# Reading a Nanobody Interface, One Swap at a Time

One aspartate, on an exposed loop of the target, is a meeting point: three binder side chains reach it, one by packing, one by a hydrogen bond and one by both. Around it lie a strip of nonpolar strand residues and a second loop rich in acids. The target is a redox protein, and the sequence shown may be one domain of it. The binder is a nanobody, a single antibody domain that makes contact mainly through three loops, CDR1, CDR2 and CDR3.

Structures and binding effects here are all computed, not measured, so whether any design really binds is unknown.

Target sequence: MRLHFMPIHVFRETPSVTFFDAGIPGSNGTDVVAHHGAATSPPDDEEFERFYVHQHQVDHNLVLEGQRVFTLLNLLWDKPHHVVYLVRAMGALQIPTGTFHRSVSGDEGSMVLNQSIRDQDFNFRTEFNPVSLRDRTDLQDAYACEPWIWSWRDGHIYRQHGS

Starting nanobody: EVQLQASGGGLVQAGGSLRLSCAASRSISRMVILGWYRQAPGKQRELVASIIVRYVIIYPDSVKGRFAISRDNAENTVYLQMNSLKPEDTAVYYCNTLTRRSRQFWGQGTQVTVSS

The predicted pose of the binder on its target:
């Protein structure tokens, strides 16, 4: 199984300037999530990790600055646990509906552009509530399994088993 | 509140090795990031090594292949093994962590001096 990464088109790149097209066809929602230093999104609560999950939104997350580590859980996938070390060169990471996700930056921080595709049932009040794994033993078990780890290496998207 | 105590620094000749330790006052098994940074005089603090969400291990090119980060969850300790040391590795080394509540904590530094 492969995750979907939506490529960017770089028109110009110099030491001081990068000019590129990041557009996602059909996108009707846009937000930017800035980590100003080391941070998690969402922050965990007390004993259990918390994740976002969208039922009516597909995300396309592009790193504009720095790098960000995403954790994805989806019980419908043959491999339910993925960890992505996302950098801009990989393009926008697509996160389908029903996929539990969270992200982390180190001290350097990061900036991520999300270009979402929202369906007619999208509701702002419900799509951004974090979900705790506290009562989800199925997701806890998936999270405990060894992930596929995705990164950018030697000019290519690289996938490996977590140790 | 997490307290971090780094140790193991010292004076070593170029080509030598040192192992730094960072003892944590709380369990490290659930920390989101475990990391080592360094700062040389007159320079900005820079990342040396990190473990992110248990699985992503990051090294800058300047130390890749020479340094190795590891952890011992039973001892609540993070290590930095530094091999093939160079004079440009001379710096104060700091450990840090990011907790699950998105809070960052830093240890006191330990001096590493590499003589030519």
């Amino acid at each position: 199984m492969r995750l979907h990464f939506m490529p960017i088109h770089v028109f110009r790149e110099t030491p001081s300037v990068t000019f590129f097209d990041a557009g996602i066809p059909g996108s009707n929602g846009t937000d930017v999530v800035a980590h100003h230093g080391a941070a998690t999104s969402p922050p965990d609560d007390e004993e259990f990790e918390r994740f976002y999950v969208h039922q009516h939104q597909v995300d396309h997350n592009l790193v504009l600055e720095g790098q960000r580590v995403f954790t994805l859980l989806n019980l419908l996938w043959d491999k339910p646990h993925h960890v992505v070390y996302l950098v801009r060169a990989m393009g926008a990471l697509q996160i389908p509906t029903g996929t539990f996700h969270r992200s982390v930056s180190g001290d350097e921080g990061s900036m991520v552009l999300n270009q979402s595709i929202r369906d007619q049932d999208f509701n702002f009040r419900t799509e951004f509530n974090p979900v705790s794994l506290r009562d989800r033993t199925d997701l806890q078990d998936a999270y405990a399994c060894e992930p596929w780890i995705w990164s950018w290496r030697d000019g290519h998207i690289y996938r490996q088993h977590g140790s | 509140e997490v307290q971090l105590q780094a140790s193991g620094g010292g004076l070593v000749q170029a080509g030598g090795s040192l192992r730094l330790s960072c003892a944590a006052s709380r369990s490290i098994s659930r920390m989101v990031i475990l990391g080592w940074y360094r700062q040389a005089p007159g320079k900005q603090r820079e990342l040396v090594a990190s473990i992110i969400v248990r699985y992503v291990i990051i090294y800058p090119d300047s130390v890749k292949g020479r340094f190795a980060i590891s952890r011992d969850n039973a001892e609540n300790t993070v290590y930095l093994q530094m091999n093939s040391l160079k004079p440009e590795d001379t710096a104060v080394y700091y450990c840090n962590t990011l907790t699950r509540r998105s809070r960052q904590f830093w240890g006191q530094g330990t001096q590493v001096t590499v003589s030519s």

Numbering runs sequentially along each chain. The aspartate is the target's Asp107, touched by the binder's Tyr37, Gln104 and Trp106. Each trial alters the working design, which is the best version so far.

## Trial 1: Tyr55→Gln

The binder's Tyr55, in CDR2, packs against the target's Pro147 and Ile149. Can glutamine, polar and without a ring, take its place?

Predicted affinity decreases sharply, so the working design keeps Tyr55. The model finds no placement it trusts for the variant, which leaves no new contacts to read. A likely reason is the loss of the aromatic ring that lies against these nonpolar residues.

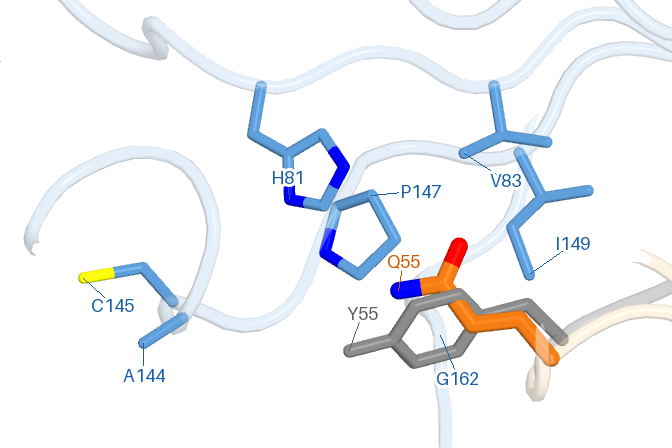
Tyr55→Gln laid onto the earlier design's pose, with the old side chain gray, the new one orange and target residues including Pro147 and Ile149 blue. Only one of the repeated predictions is pictured each time, with dashes for its possible hydrogen bonds; the text follows the consensus of the predictions, so the two can differ.

## Trial 2: Tyr55→Ala

What if the same tyrosine, with the same two target neighbors, is cut back to alanine?

The swap is predicted to diminish binding greatly, and Tyr55 stays. Again the variant has no reliable modelled position. Alanine is nonpolar but small, so it probably leaves much of the tyrosine's packing surface unfilled.

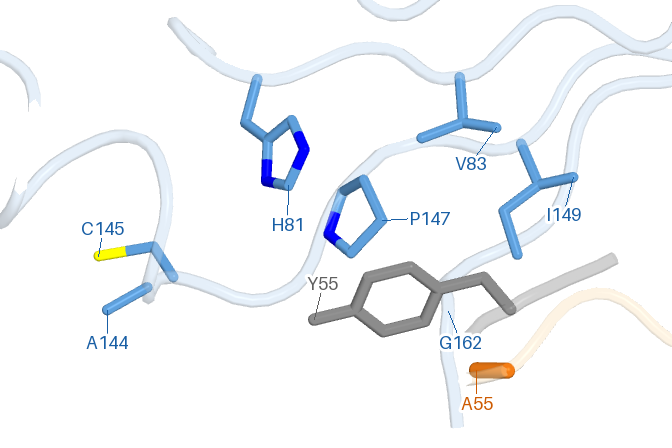
Tyr55→Ala laid onto the earlier design's pose, near the target's His81, Pro147 and Ile149.

## Trial 3: Val56→Arg

Next door in CDR2, the binder's Val56 packs on the target's Val69 and Tyr85. How does a long, positively charged arginine fare there?

The predicted effect is strongly negative, and valine is retained. No dependable pose emerges, so the arginine's contacts can't be described. Its bulk and charge presumably suit this mostly nonpolar spot poorly.

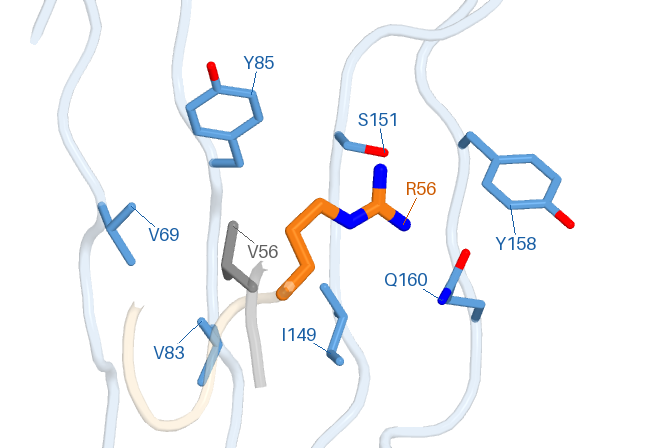
Val56→Arg laid onto the earlier design's pose, with the target's Val69, Tyr85 and Ile149 among the residues drawn.

## Trial 4: Leu98→Ile

The binder's Leu98, in CDR3, packs on the target's Ala38 and Ala39. Isoleucine has the same atoms in a different branching pattern. Does that matter?

The modelled interface deteriorates markedly, and the working design holds on to Leu98. The prediction doesn't commit to a binding position for the variant. Size and polarity hardly change, so side-chain shape is the remaining suspect, though the contacts don't prove it.

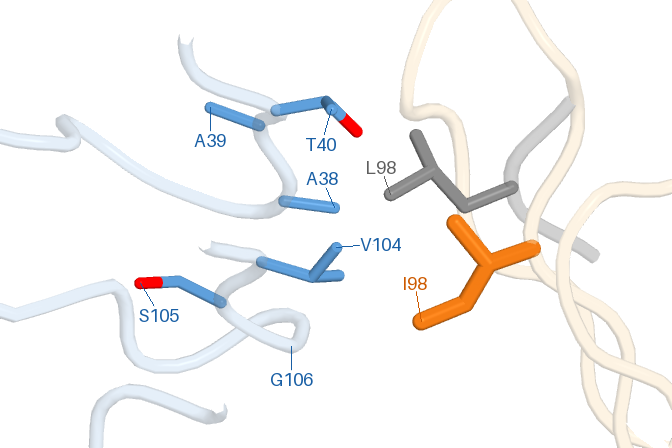
Leu98→Ile, with the target's Ala38, Ala39 and Val104 among the residues drawn.

## Trial 5: Tyr55→Met

Back at Tyr55, which packs on the target's Pro147 and Ile149, would methionine serve? It is sizeable and largely nonpolar, but has no ring.

The swap is expected to reduce affinity by a wide margin, so tyrosine remains. With the variant's pose uncertain, no replacement contacts can be listed. The missing aromatic ring is again a plausible cause.

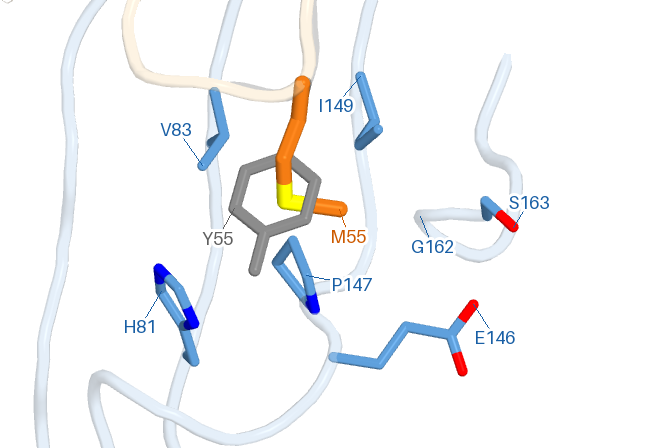
Tyr55→Met laid onto the earlier design's pose, near the target's His81, Pro147 and Ile149.

## Trial 6: Gln104→Gly

In CDR3, the binder's Gln104 makes a hydrogen bond to the target's Asp107. What follows if glycine removes the side chain altogether?

Predicted affinity falls steeply, and Gln104 is kept. The variant can't be placed with confidence. Glycine has no side chain with which to make that hydrogen bond, which probably contributes to the loss.

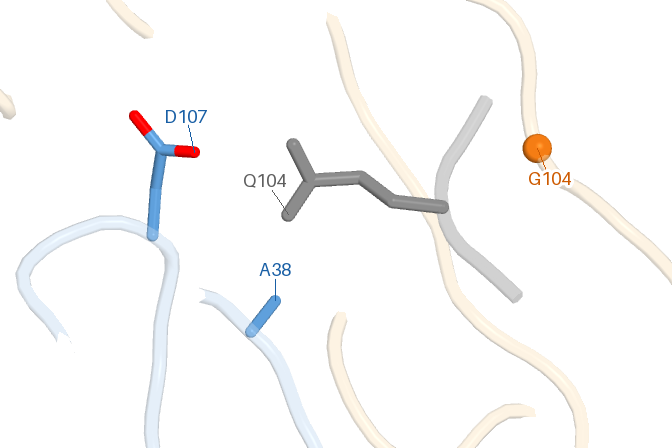
Gln104→Gly laid onto the earlier design's pose, with the target's Ala38 and Asp107.

## Trial 7: Tyr55→Asn

Suppose Tyr55, against the target's Pro147 and Ile149, becomes asparagine, which is short and polar. Does the patch accept it?

The predicted effect is heavily negative; the working design is unchanged. Here too the computed position is too doubtful to yield contacts. Asparagine offers neither a ring nor much nonpolar surface, a likely handicap beside proline and isoleucine.

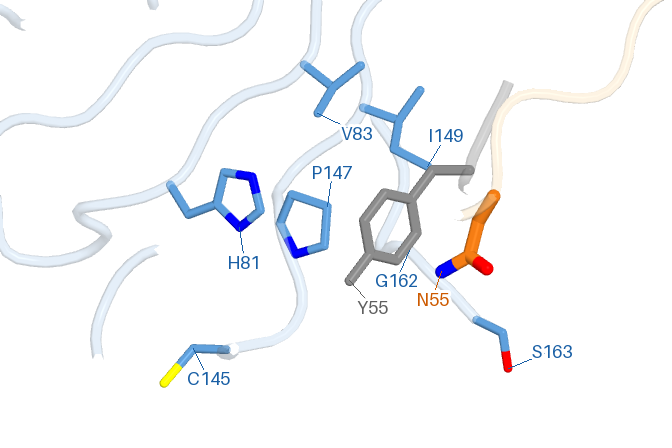
Tyr55→Asn laid onto the earlier design's pose, near the target's His81, Pro147 and Ile149.

## Trial 8: Val56→Ile

Val56 packs on the target's Val69 and Tyr85. Isoleucine keeps the nonpolar character and adds a single carbon. Is there room for it?

The interface is modelled as much worse, and valine stays in place. No trustworthy pose is available for comparison. Since polarity barely changes, limited space is a reasonable inference, but not a demonstrated one.

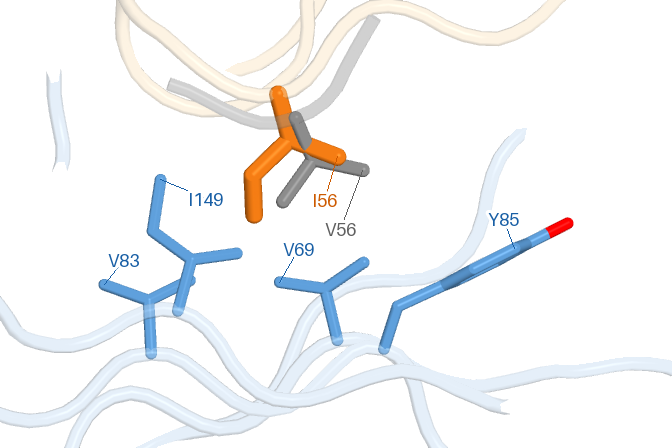
Val56→Ile laid onto the earlier design's pose, near the target's Val69, Val83, Tyr85 and Ile149.

## Trial 9: Tyr55→Arg

Could arginine, long and charged, replace Tyr55 against the target's Pro147 and Ile149?

This swap is predicted to diminish binding severely, and it isn't carried forward. The arginine's new surroundings remain unknown, as the model is unsure of the complex. Arginine has reach but no aromatic ring, and its charge probably gains little from nonpolar neighbors.

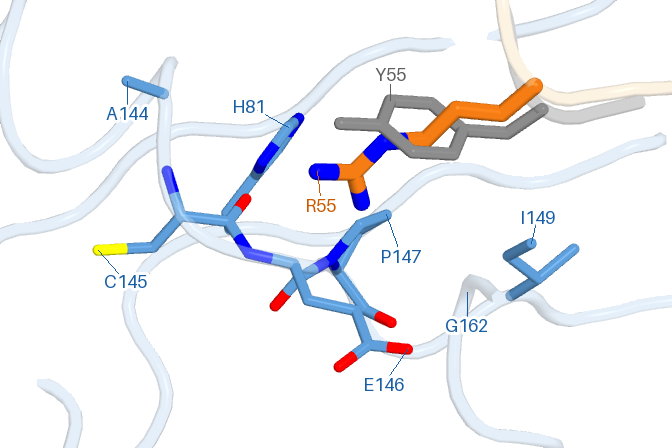
Tyr55→Arg laid onto the earlier design's pose, with the target's His81, Glu146, Pro147 and Ile149 among the residues drawn.

## Trial 10: Val56→Leu

Leucine is another nonpolar candidate for Val56, the CDR2 residue resting on the target's Val69 and Tyr85. Does it do the same job?

It is expected to reduce affinity strongly, so Val56 persists. The prediction settles on no credible arrangement. Leucine is larger than valine, and that extra size may be what the site resists.

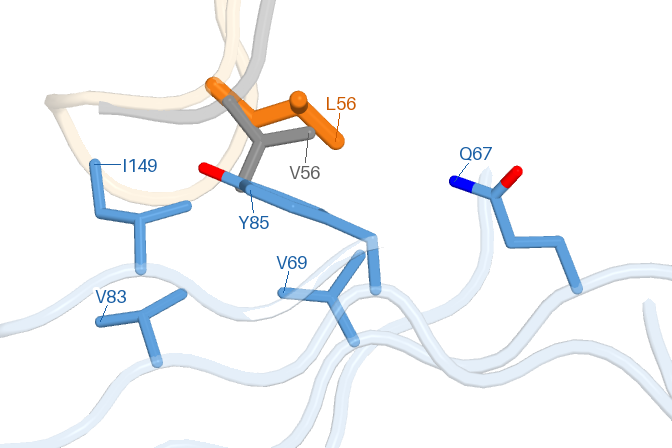
Val56→Leu, near the target's Val69, Val83, Tyr85 and Ile149.

## Trial 11: Ile33→Arg

The binder's Ile33, in CDR1, packs on the target's Val104. What does a positive charge do at this position?

Predicted affinity decreases drastically, and isoleucine is retained. There is no firm pose from which to read the arginine's contacts. Placing a charge against a nonpolar valine is the probable difficulty.

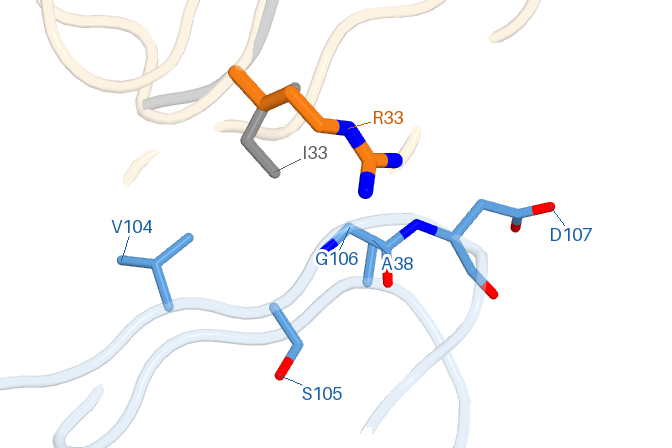
Ile33→Arg laid onto the earlier design's pose, with the target's Val104 and Asp107 among the residues drawn.

## Trial 12: Ile33→Leu

And if Ile33, still against the target's Val104, becomes leucine, matched in size and nonpolar character?

The modelled interface again deteriorates badly; the working design keeps Ile33. The variant's position is unresolved. Only the branching differs, so shape may matter here, but the known contacts don't explain so large an effect.

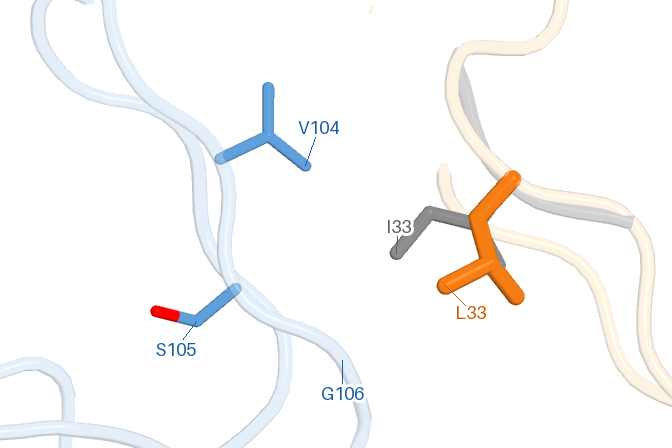
Ile33→Leu laid onto the earlier design's pose, near the target's Val104, Ser105 and Gly106.

## Trial 13: Arg101→Gln

The binder's Arg101, in CDR3, packs on the target's Glu46 without a listed salt bridge. What changes when neutral glutamine replaces it?

The swap is predicted to boost binding greatly, and Gln101 joins the working design. Its side chain now hydrogen-bonds to the backbone of the target's Asp44, while the neighboring Arg100 gains a hydrogen bond to the backbone of Glu46. Glutamine is polar without being charged, which may suit a backbone partner, though these contacts explain the size of the gain only in part.

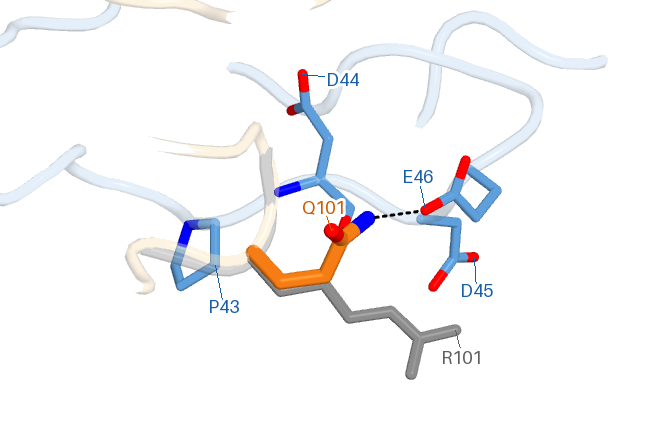
Arg101→Gln, near the target's Pro43, Asp44, Asp45 and Glu46.

## Trial 14: Val56→Trp

With Gln101 in place, Val56 still packs on the target's Val69 and Tyr85. Would tryptophan, large and aromatic, find more to hold?

The predicted effect is negative, and large. Val56 stays. No confident complex forms in the model, so any contacts of the new ring are unknown. Tryptophan's bulk is the likeliest obstacle.

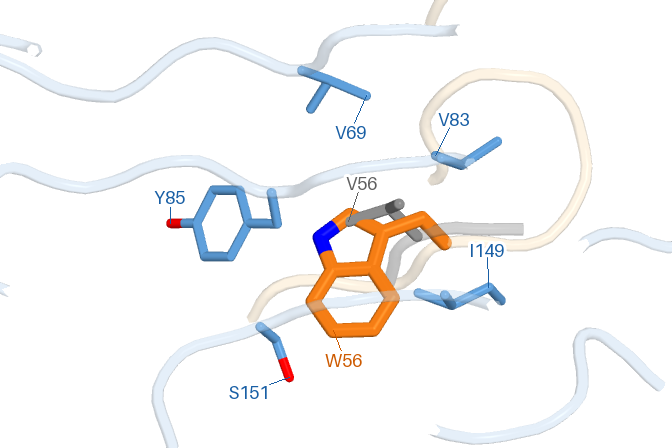
Val56→Trp laid onto the earlier design's pose, near the target's Val69, Val83, Tyr85 and Ile149.

## Trial 15: Arg100→Gly

In the working design, the binder's Arg100, in CDR3, is busy. It forms salt bridges with the target's Asp44 and Glu49, packs on Asp44, hydrogen-bonds to the backbones of Asp45 and Glu46, and shares a backbone-to-backbone hydrogen bond with Asp44. What happens when glycine strips the side chain away?

Predicted affinity increases by a large margin, and Gly100 is carried forward. Only the backbone bond with Asp44 survives at this position. Elsewhere, the backbone of Thr99 bonds to the target's Thr40 and Ser102 packs on it, while Ile52 loses Val104 and Val56 loses Val69. This tally doesn't account for the improvement; glycine's small size may ease the loop's fit, but that is a guess.

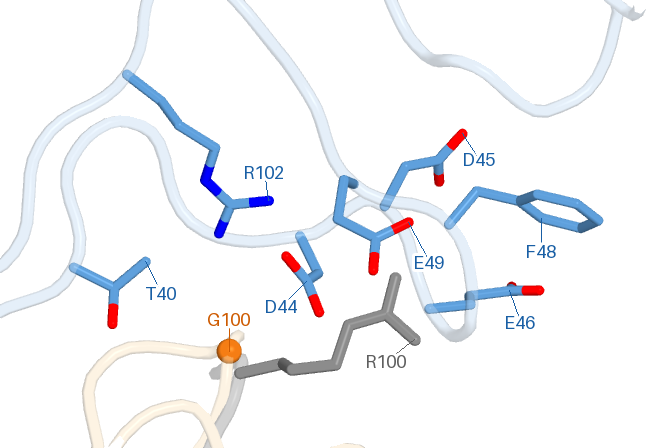
Arg100→Gly, with the target's Thr40, Asp44, Glu46 and Glu49 among the residues drawn.

## What this target wants from a binder

The best design overall carries Arg101→Gln/Arg100→Gly, and its predicted affinity is far above the starting nanobody's.

Best design: EVQLQASGGGLVQAGGSLRLSCAASRSISRMVILGWYRQAPGKQRELVASIIVRYVIIYPDSVKGRFAISRDNAENTVYLQMNSLKPEDTAVYYCNTLTGQSRQFWGQGTQVTVSS

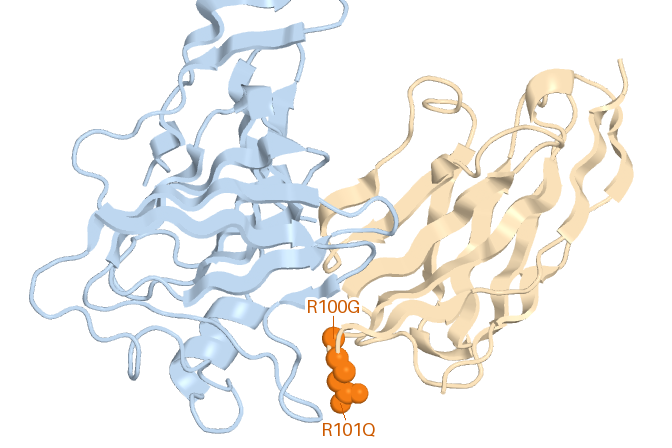
The whole final complex, with the target pale blue, the binder pale orange and the side chains that differ from the start shown as orange spheres.

At position 55, the predictions favor tyrosine, which packs on the target's His81, Pro147 and Ile149 in the best design. All five replacements lack its ring and all fail, whether small, polar, charged or nonpolar. At 56, they favor compact valine against the target's Tyr85; every alternative tried is larger, so smaller residues remain an open question.

Ile33, against Val104, and Leu98, against Ala38 and Ala39, appear sensitive even to close nonpolar substitutes. Gln104 is best left able to hydrogen-bond with Asp107, although glycine is the only replacement tested there.

Near the acidic loop, the predictions favor neutral glutamine at 101 and glycine at 100, the latter tested only with Gln101 present. This isn't a case against positive charge in general: in the best design, the binder's Arg30 forms salt bridges with the target's Asp44 and Glu49, and Arg45 forms one with Asp107. The advice is narrower. Avoid bulk or charge at 56, charge at 33 and ringless side chains at 55, and don't assume that the residue with the most contacts is the one to keep.